# A Helical Minibinder on Peptide Deformylase

The target is peptide deformylase from Candidatus Acetothermia bacterium, an enzyme that removes the formyl group from newly made proteins.

Target sequence: MEIRKYGDAILRRKALPIKNIGGTEPWNDGEVQEIVELMVEAMLRADGVGIAAPQIGIAKRVIILNLPDRLHAIVNPEIVWASEDEEPAFEGCLSIPAVRAEIIRKRAVKVKGFDLQGQELIIDAEGDVARVVQHEIDHLDGILFIDYLSKAKRTSLLKEYYRKLNQKELPREKL

Starting binder, 64 residues: DDDDDFEEFLEAMARKLKQLIEFLSRLFRRRGGRGEDFFERLYATMFRSFERFEKRFKKGEFDY

Predicted structure:
């Protein structure tokens, strides 16, 4: 599966939850497993530290965190607590390659969701892990990191993105 | 020095490889025998990801 790029409508859709996971009714674990397999392959090919299912064209609430010391697949993730403290840092997105911008995020979050076995998963995240999970959950709501920029900064960043994309009629490299 | 940097790289690589193997093992267990094909398909991709890991890790350049 190729990673969907800025301008693709799927990146602006609100993703749907996986039904019945964590409840008493049967849930479609085969569907979830297939989604995660595709996401892992796409993420590893692109050297991503995270990915959300909409980025591979699947409007379901599934994310993967792939940081040096944390590897989670989280189904129906939800931030249930966030610190008052915030910090700025530069972000990039696999769906808007070759551009980066400084984004303010919560320094720490608690995320609740389900693992691939359908069991409740609670993750306390700080620093880079917290930043990545907030970014990936935003994808599930059709929110891109450029949405936090002023109109002027967003316009400038997208102009840079399209300029670089047009120059890519030369050989491509993964970012 | 160079030997210390190389040892740090090897340790980080081993930790990440262990994480990936454990993650994929749980994924494969649910799929039964189909897991072998999935792992073989991803094997080269995992190694290429590791080859780039040191450079990106030292530069702090992460995308998601």
């Amino acid at each position: 599966m190729e990673i969907r790029k800025y301008g693709d409508a799927i990146l602006r859709r609100k993703a749907l939850p996986i039904k019945n996971i964590g409840g008493t009714e049967p849930w479609n674990d085969g569907e979830v497993q297939e989604i995660v397999e595709l996401m892992v392959e796409a993420m590893l090919r692109a050297d991503g530290v995270g990915i959300a299912a909409p980025q591979i064209g699947i409007a379901k609430r599934v994310i993967i965190l792939n940081l040096p010391d944390r590897l989670h697949a989280i189904v129906n993730p939800e931030i249930v607590w966030a610190s008052e403290d915030e910090e700025p840092a530069f972000e990039g997105c696999l769906s808007i390659p070759a551009v980066r911008a400084e984004i303010i995020r919560k320094r720490a979050v608690k995320v609740k969701g389900f693992d691939l076995q359908g069991q409740e998963l609670i993750i306390d995240a700080e620093g880079d892990v917290a930043r990545v999970v907030q970014h990936e959950i935003d994808h599930l709501d059709g929110i891109l990191f450029i949405d936090y920029l002023s109109k002027a900064k967003r316009t400038s960043l997208l102009k840079e993105y399209y300029r670089k994309l047009n120059q890519k009629e030369l050989p491509r490299e993964k970012l | 020095d160079d030997d210390d940097d190389f040892e740090e790289f090897l340790e980080a690589m081993a930790r990440k490889l262990k994480q990936l193997i454990e993650f994929l093992s749980r994924l494969f267990r649910r799929r039964g025998g189909r897991g072998e094909d999935f792992f073989e398909r991803l094997y080269a991709t995992m190694f290429r990801s590791f080859e780039r890991f040191e450079k990106r890790f030292k530069k702090g350049e992460f995308d998601y």

All structures here are computed, and so is every verdict on whether binding rises, falls or holds steady; nothing is measured.

The starting binder presents two helices and a tail. On the first helix, Leu20, Phe23 and Leu27 cover a largely nonpolar target surface that includes Val36, Val40, Leu44 and Leu71. The second helix runs past the target's Glu37, Glu41 and Asp47, and the tail ends near the target's Gly92 and His135. Each round makes one or two swaps in the template, the best design so far, and is judged against it.

## Round 1: L20P

L20P is expected to reduce affinity. In the template, the binder's Leu20 rests against the target's Leu44 and Leu71, whereas the variant cannot be placed reliably. Proline shortens the side chain and removes a backbone NH in mid-helix, so it probably disturbs both the nonpolar contact and the helix supporting it.

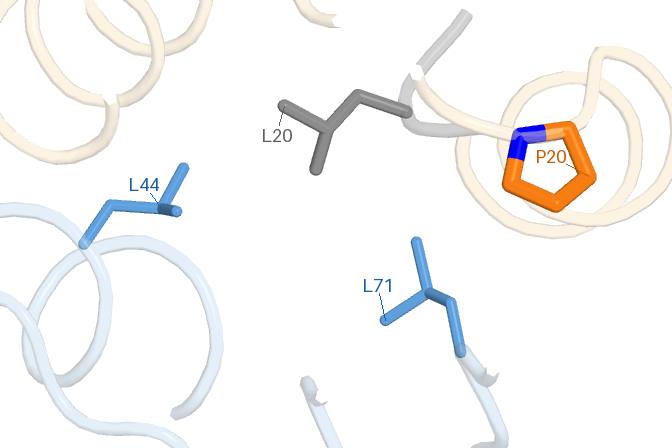
L20P, laid onto the earlier design's pose beside Leu44 and Leu71, with the old side chain gray, the new one orange and target residues blue. These views use one predicted model apiece and draw its polar contacts as dashes; the text follows the consensus of the predictions, so the two can differ.

## Round 2: Y64I

Y64I leaves predicted affinity about the same. Like tyrosine, isoleucine at the binder's terminus touches the target's Val49, Glu91, Val132 and His135 and keeps the backbone hydrogen bonds with Gly92 and Leu94. It gains the target's Glu136 but loses Gly50 and a backbone hydrogen bond to His135. Nonpolar bulk and backbone pairing appear sufficient without the ring. The template keeps Tyr64.

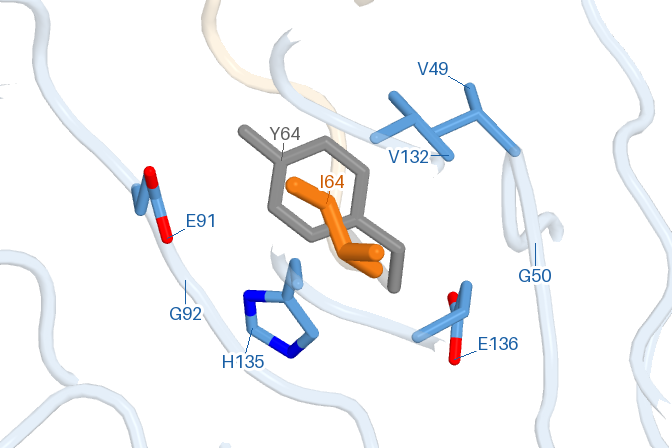
Y64I among the target's Val49, Glu91, Gly92, Val132, His135 and Glu136.

## Round 3: R31P and F57W

The calculation disfavors R31P combined with F57W. The binder's loop residue Arg31 touches the target's Gln33 and forms a salt bridge with Glu37, while Phe57 has no consistent partner. With both replaced, no dependable binding arrangement emerges. Proline removes a charge and constrains the loop, a plausible cause, but this round cannot separate the two swaps.

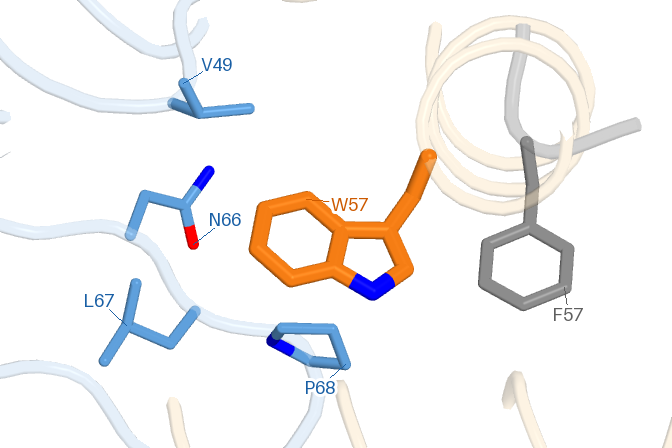
F57W near the target's Val49, Asn66, Leu67 and Pro68.

## Round 4: L20N

L20N is disfavored by the calculation. Again the contact with the target's Leu44 and Leu71 gives way to an uncertain placement. Asparagine keeps the backbone NH that proline lacks, but offers a polar amide to a greasy surface and is itself a poor helix former. Together, the two variants suggest that binder position 20 needs a sizable, helix-friendly hydrophobe.

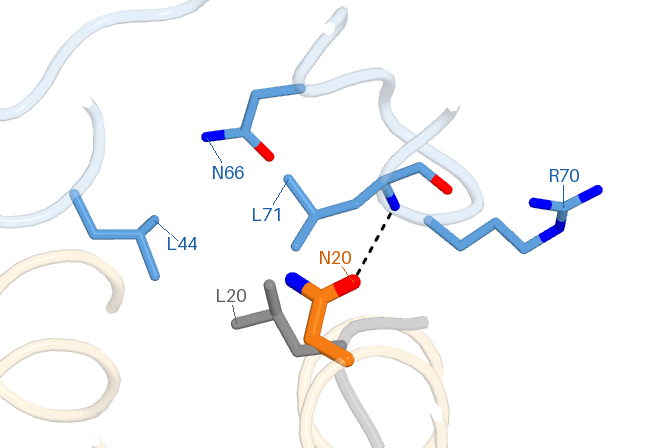
L20N with the target's Leu44, Asn66, Arg70 and Leu71.

## Round 5: L42Y

With L42Y, expected affinity is essentially unchanged. The binder's Leu42 leans on the target's Glu41; tyrosine does likewise and adds a hydrogen bond to it. Such a bond must compete with water, which may explain the lack of net gain. Leucine stays.

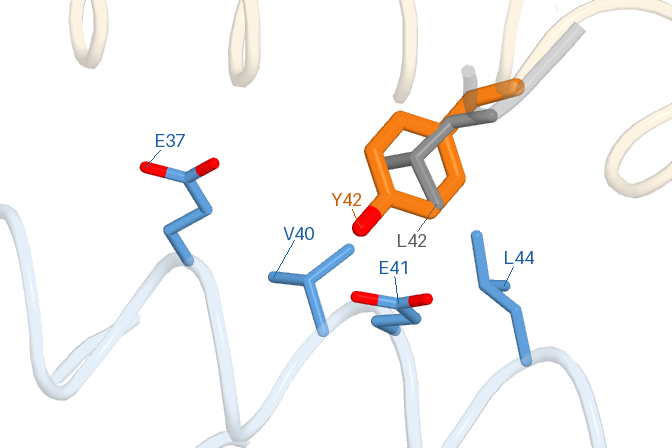
L42Y beside the target's Glu37, Val40, Glu41 and Leu44.

## Round 6: F23M

F23M is expected to lower affinity. The binder's Phe23 spans the target's Val36, Val40, Leu71 and Ala73, and with methionine the model finds no trustworthy fit. Methionine is also nonpolar, so this patch seems to demand shape as well, with a broad, rigid ring filling it better than a flexible chain.

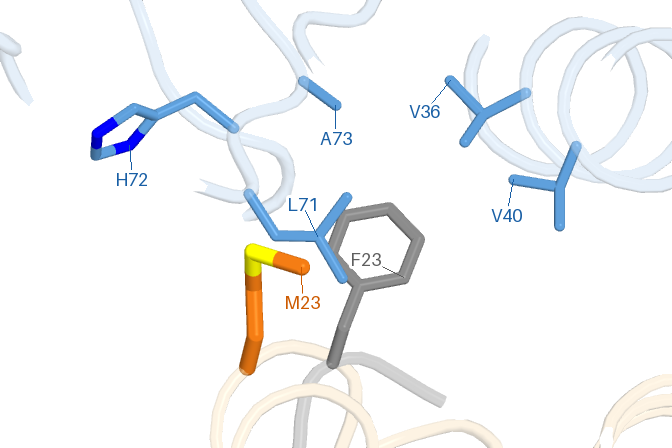
F23M, laid onto the earlier design's pose, with the target's Val36, Val40, Leu71, His72 and Ala73.

## Round 7: T45R

The calculation is indifferent to T45R. Both side chains lie against the target's Leu44 and Arg45. The new arginine also hydrogen-bonds to the backbone of the target's Leu175, but brings its positive charge close to that of the target's Arg45. These effects may cancel, and the binder retains Thr45.

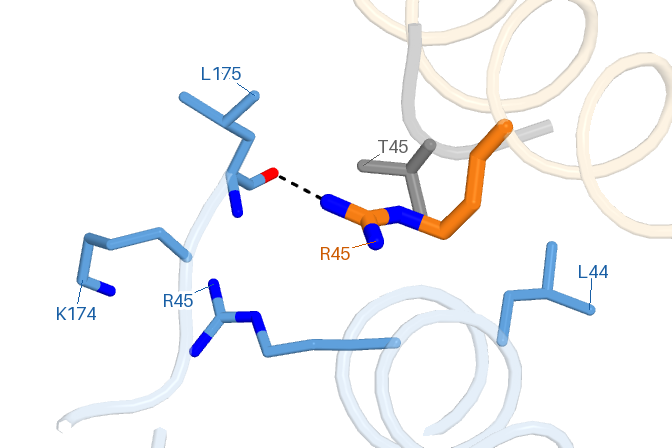
T45R with the target's Leu44, Arg45, Lys174 and Leu175.

## Round 8: R56N

R56N is expected to enhance affinity. The binder's Arg56 touches the target's Asp47 without a salt bridge, and asparagine makes no lasting contact. Farther away, the binder's Arg26 and Phe28 pick up the target's Gln117 and Gln33, respectively, while its Arg31 loses the bridge to Glu37. The binder may settle a little differently, but the contacts do not clearly explain the gain. Asn56 enters the template.

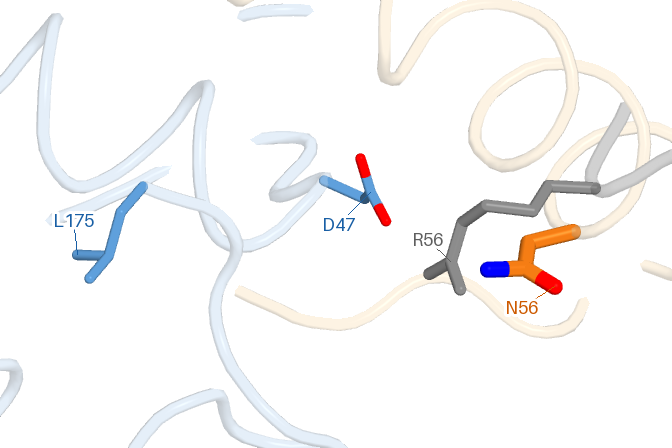
R56N with the target's Asp47 and Leu175.

## Round 9: A12L and E54I

Together, A12L and E54I are disfavored by the calculation. Neither original binder residue holds a steady contact. Leu12 now only grazes the target's Pro68, and Ile54 finds no partner. Elsewhere some contacts appear, while those of the binder's Phe28 with the target's Gln33 and Glu37 vanish. The added hydrophobic surface seems to find little to bury against, though neither swap can be blamed individually.

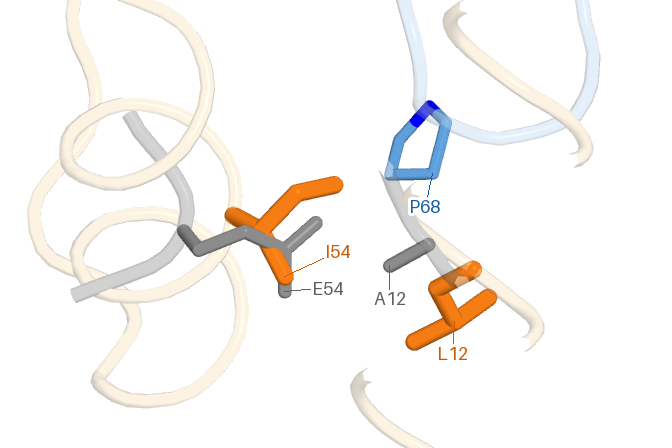
A12L and E54I, with the target's Pro68.

## Round 10: F53Q

A drop in affinity is predicted for F53Q. In the current template, the binder's Phe53 touches the target's Asp47 and Val49; glutamine keeps only Asp47. Losing the ring's cover over the nonpolar valine is a likely reason, so Phe53 remains.

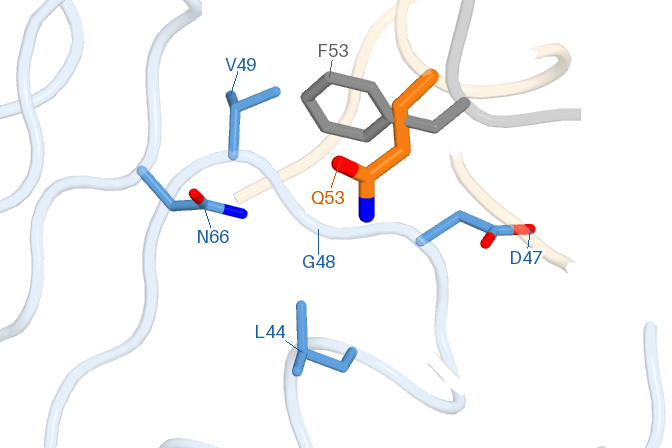
F53Q near the target's Leu44, Asp47, Gly48, Val49 and Asn66.

## Round 11: S49R

S49R is strongly favored by the calculation. The binder's Ser49 offers a hydrogen bond to the target's Asp47. Arginine instead lies along that aspartate, forms a salt bridge with it and hydrogen-bonds to the backbone of the target's Arg45. The binder's Phe53 also gains contact with the target's Asn66.

Reach and complementary charge probably account for the large gain. Unlike the arginine tried at position 45, this one meets an acidic partner. Arg49 is carried forward.

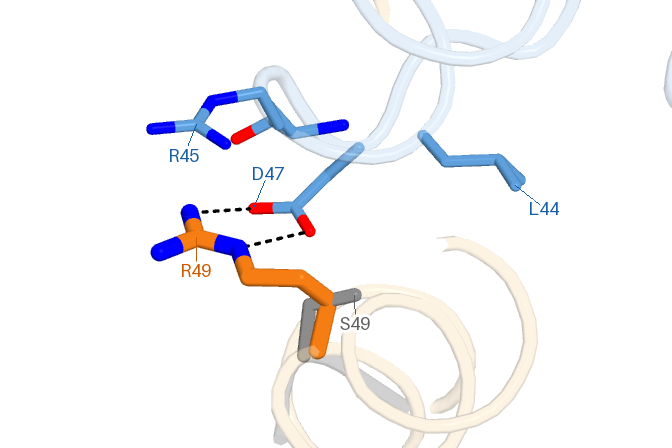
S49R with the target's Leu44, Arg45 and Asp47.

## Round 12: F39M and F57W

The pairing of F39M with F57W is expected to enhance affinity. Binder position 39 has no stable target contact before or after. Phe57 by now touches the target's Pro68, and the larger tryptophan extends that contact to Leu67 and Asp128.

This makes tryptophan the more visible contributor, although its effect is not isolated. It also casts suspicion on the proline in round 3, albeit on a different template. Both swaps are kept.

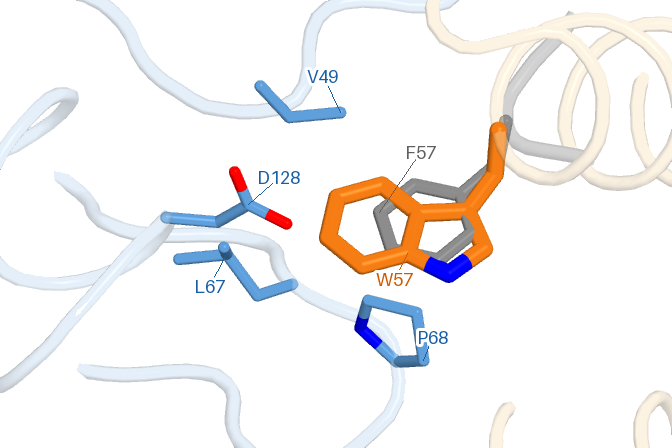
F57W beside the target's Val49, Leu67, Pro68 and Asp128.

## Round 13: R41I

R41I is expected to reduce affinity sharply. The binder's Arg41 lies against the target's Glu41 and forms a salt bridge with it. Isoleucine abandons that partner and touches the target's Leu175 instead, while the binder's Leu20 loses the target's Leu71. The charge pair may therefore help seat the whole binder, and Arg41 stays.

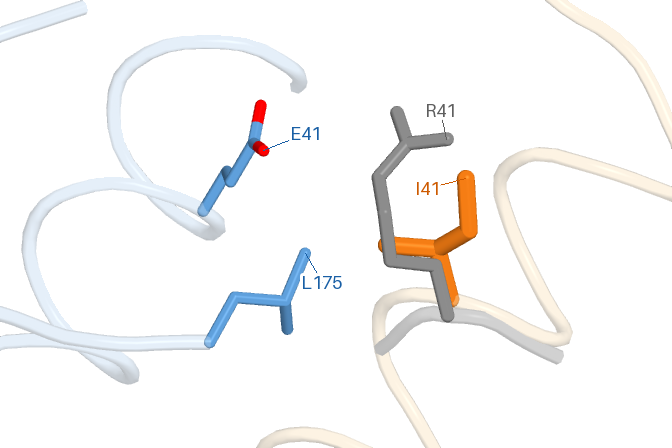
R41I with the target's Glu41 and Leu175.

## Round 14: F62Y

F62Y is neutral in the calculation. Either ring on the binder's tail contacts the target's Val49, and the backbone hydrogen bond to the target's Arg100 persists. The added hydroxyl bonds to the target's Asp128 but, as in round 5, may merely replace water. The template keeps Phe62.

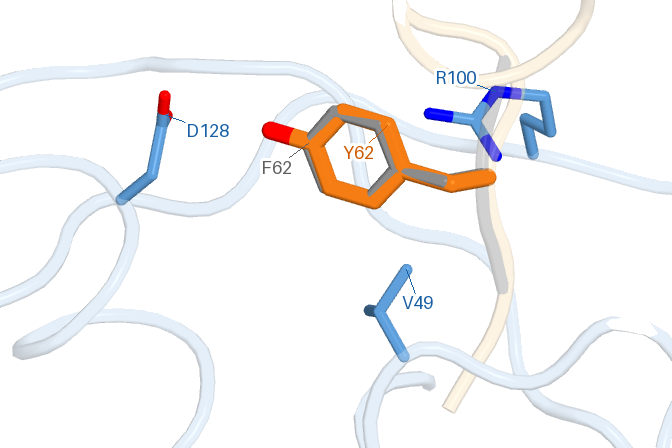
F62Y with the target's Val49, Arg100 and Asp128.

## Round 15: D4E and F38R

Predicted affinity holds steady with D4E and F38R. Binder position 4 stays clear of the interface. At position 38, phenylalanine's contact with the target's Glu37 becomes a salt bridge, while several contacts around the end of the binder's first helix disappear. The exchange appears even, and neither swap is adopted.

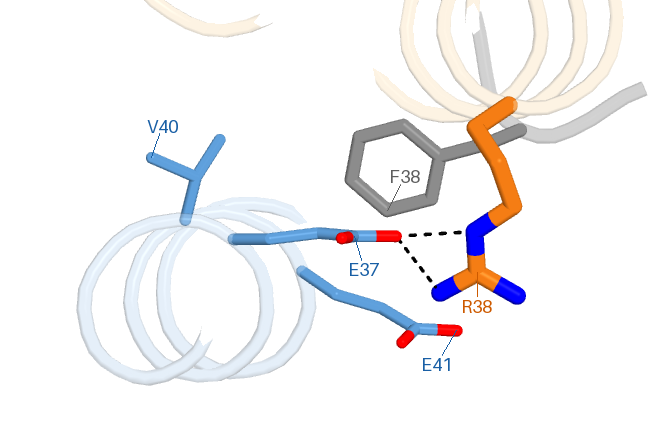
F38R near the target's Glu37, Val40 and Glu41.

## Round 16: D63V

D63V makes no appreciable difference to expected affinity. Valine gives up the salt bridge between the binder's Asp63 and the target's Arg100. It preserves the backbone hydrogen bond with the target's Val49 and the contacts with Gly92 and Leu94, suggesting that these matter more than the charge. Asp63 is retained.

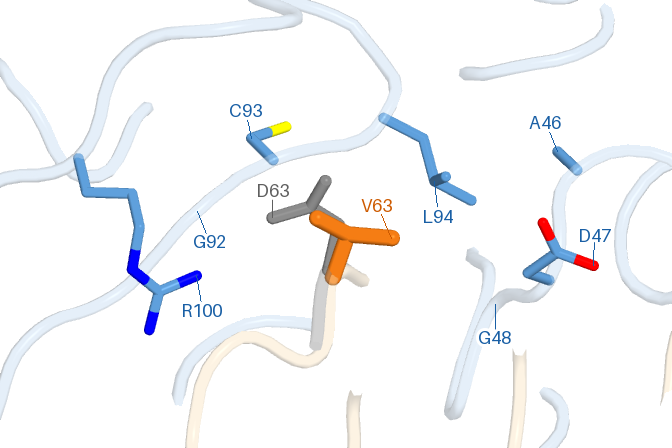
D63V with the target's Gly48, Gly92, Cys93, Leu94 and Arg100.

## The resulting design

The best design is the template from round 12, carrying F39M, S49R, R56N and F57W. The calculation strongly favors it over the start and models its interface with confidence.

Final sequence: DDDDDFEEFLEAMARKLKQLIEFLSRLFRRRGGRGEDFMERLYATMFRRFERFEKNWKKGEFDY

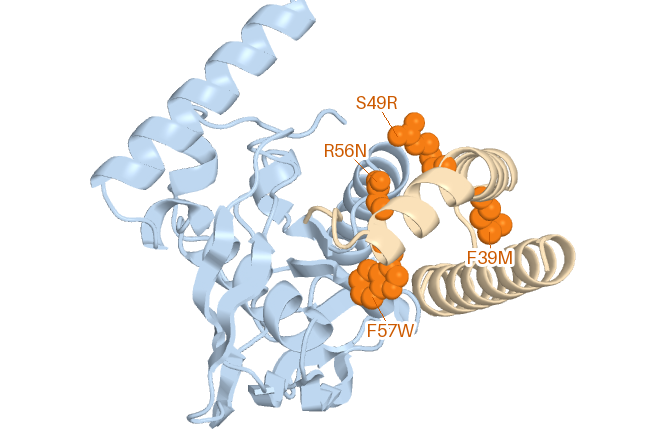
The whole final complex, with the target pale blue, the binder pale orange and side chains that differ from the start as orange spheres.

## What this target wants

The predictions favor a nonpolar core, with leucine at binder position 20 against the target's Leu44 and Leu71, and phenylalanine at 23 over Val36, Val40 and Ala73. On the second helix, they favor arginines at 41 and 49, paired with the target's Glu41 and Asp47, and phenylalanine at 53 over Val49. Tryptophan at 57 suits the target's Leu67 and Pro68, though its support comes from a paired swap.

The binder's tail appears to rely on backbone hydrogen bonds and general bulk, tolerating the changes tried at 62 to 64. Extra polar bonds from positions 38, 42, 45 and 62 bring no clear predicted benefit. The calculations argue against proline or a small polar residue at 20, replacing the rings at 23 and 53 with flexible chains, and removing the charge at 41. More tentatively, they discourage proline at 31 and added hydrophobes with little target surface to cover.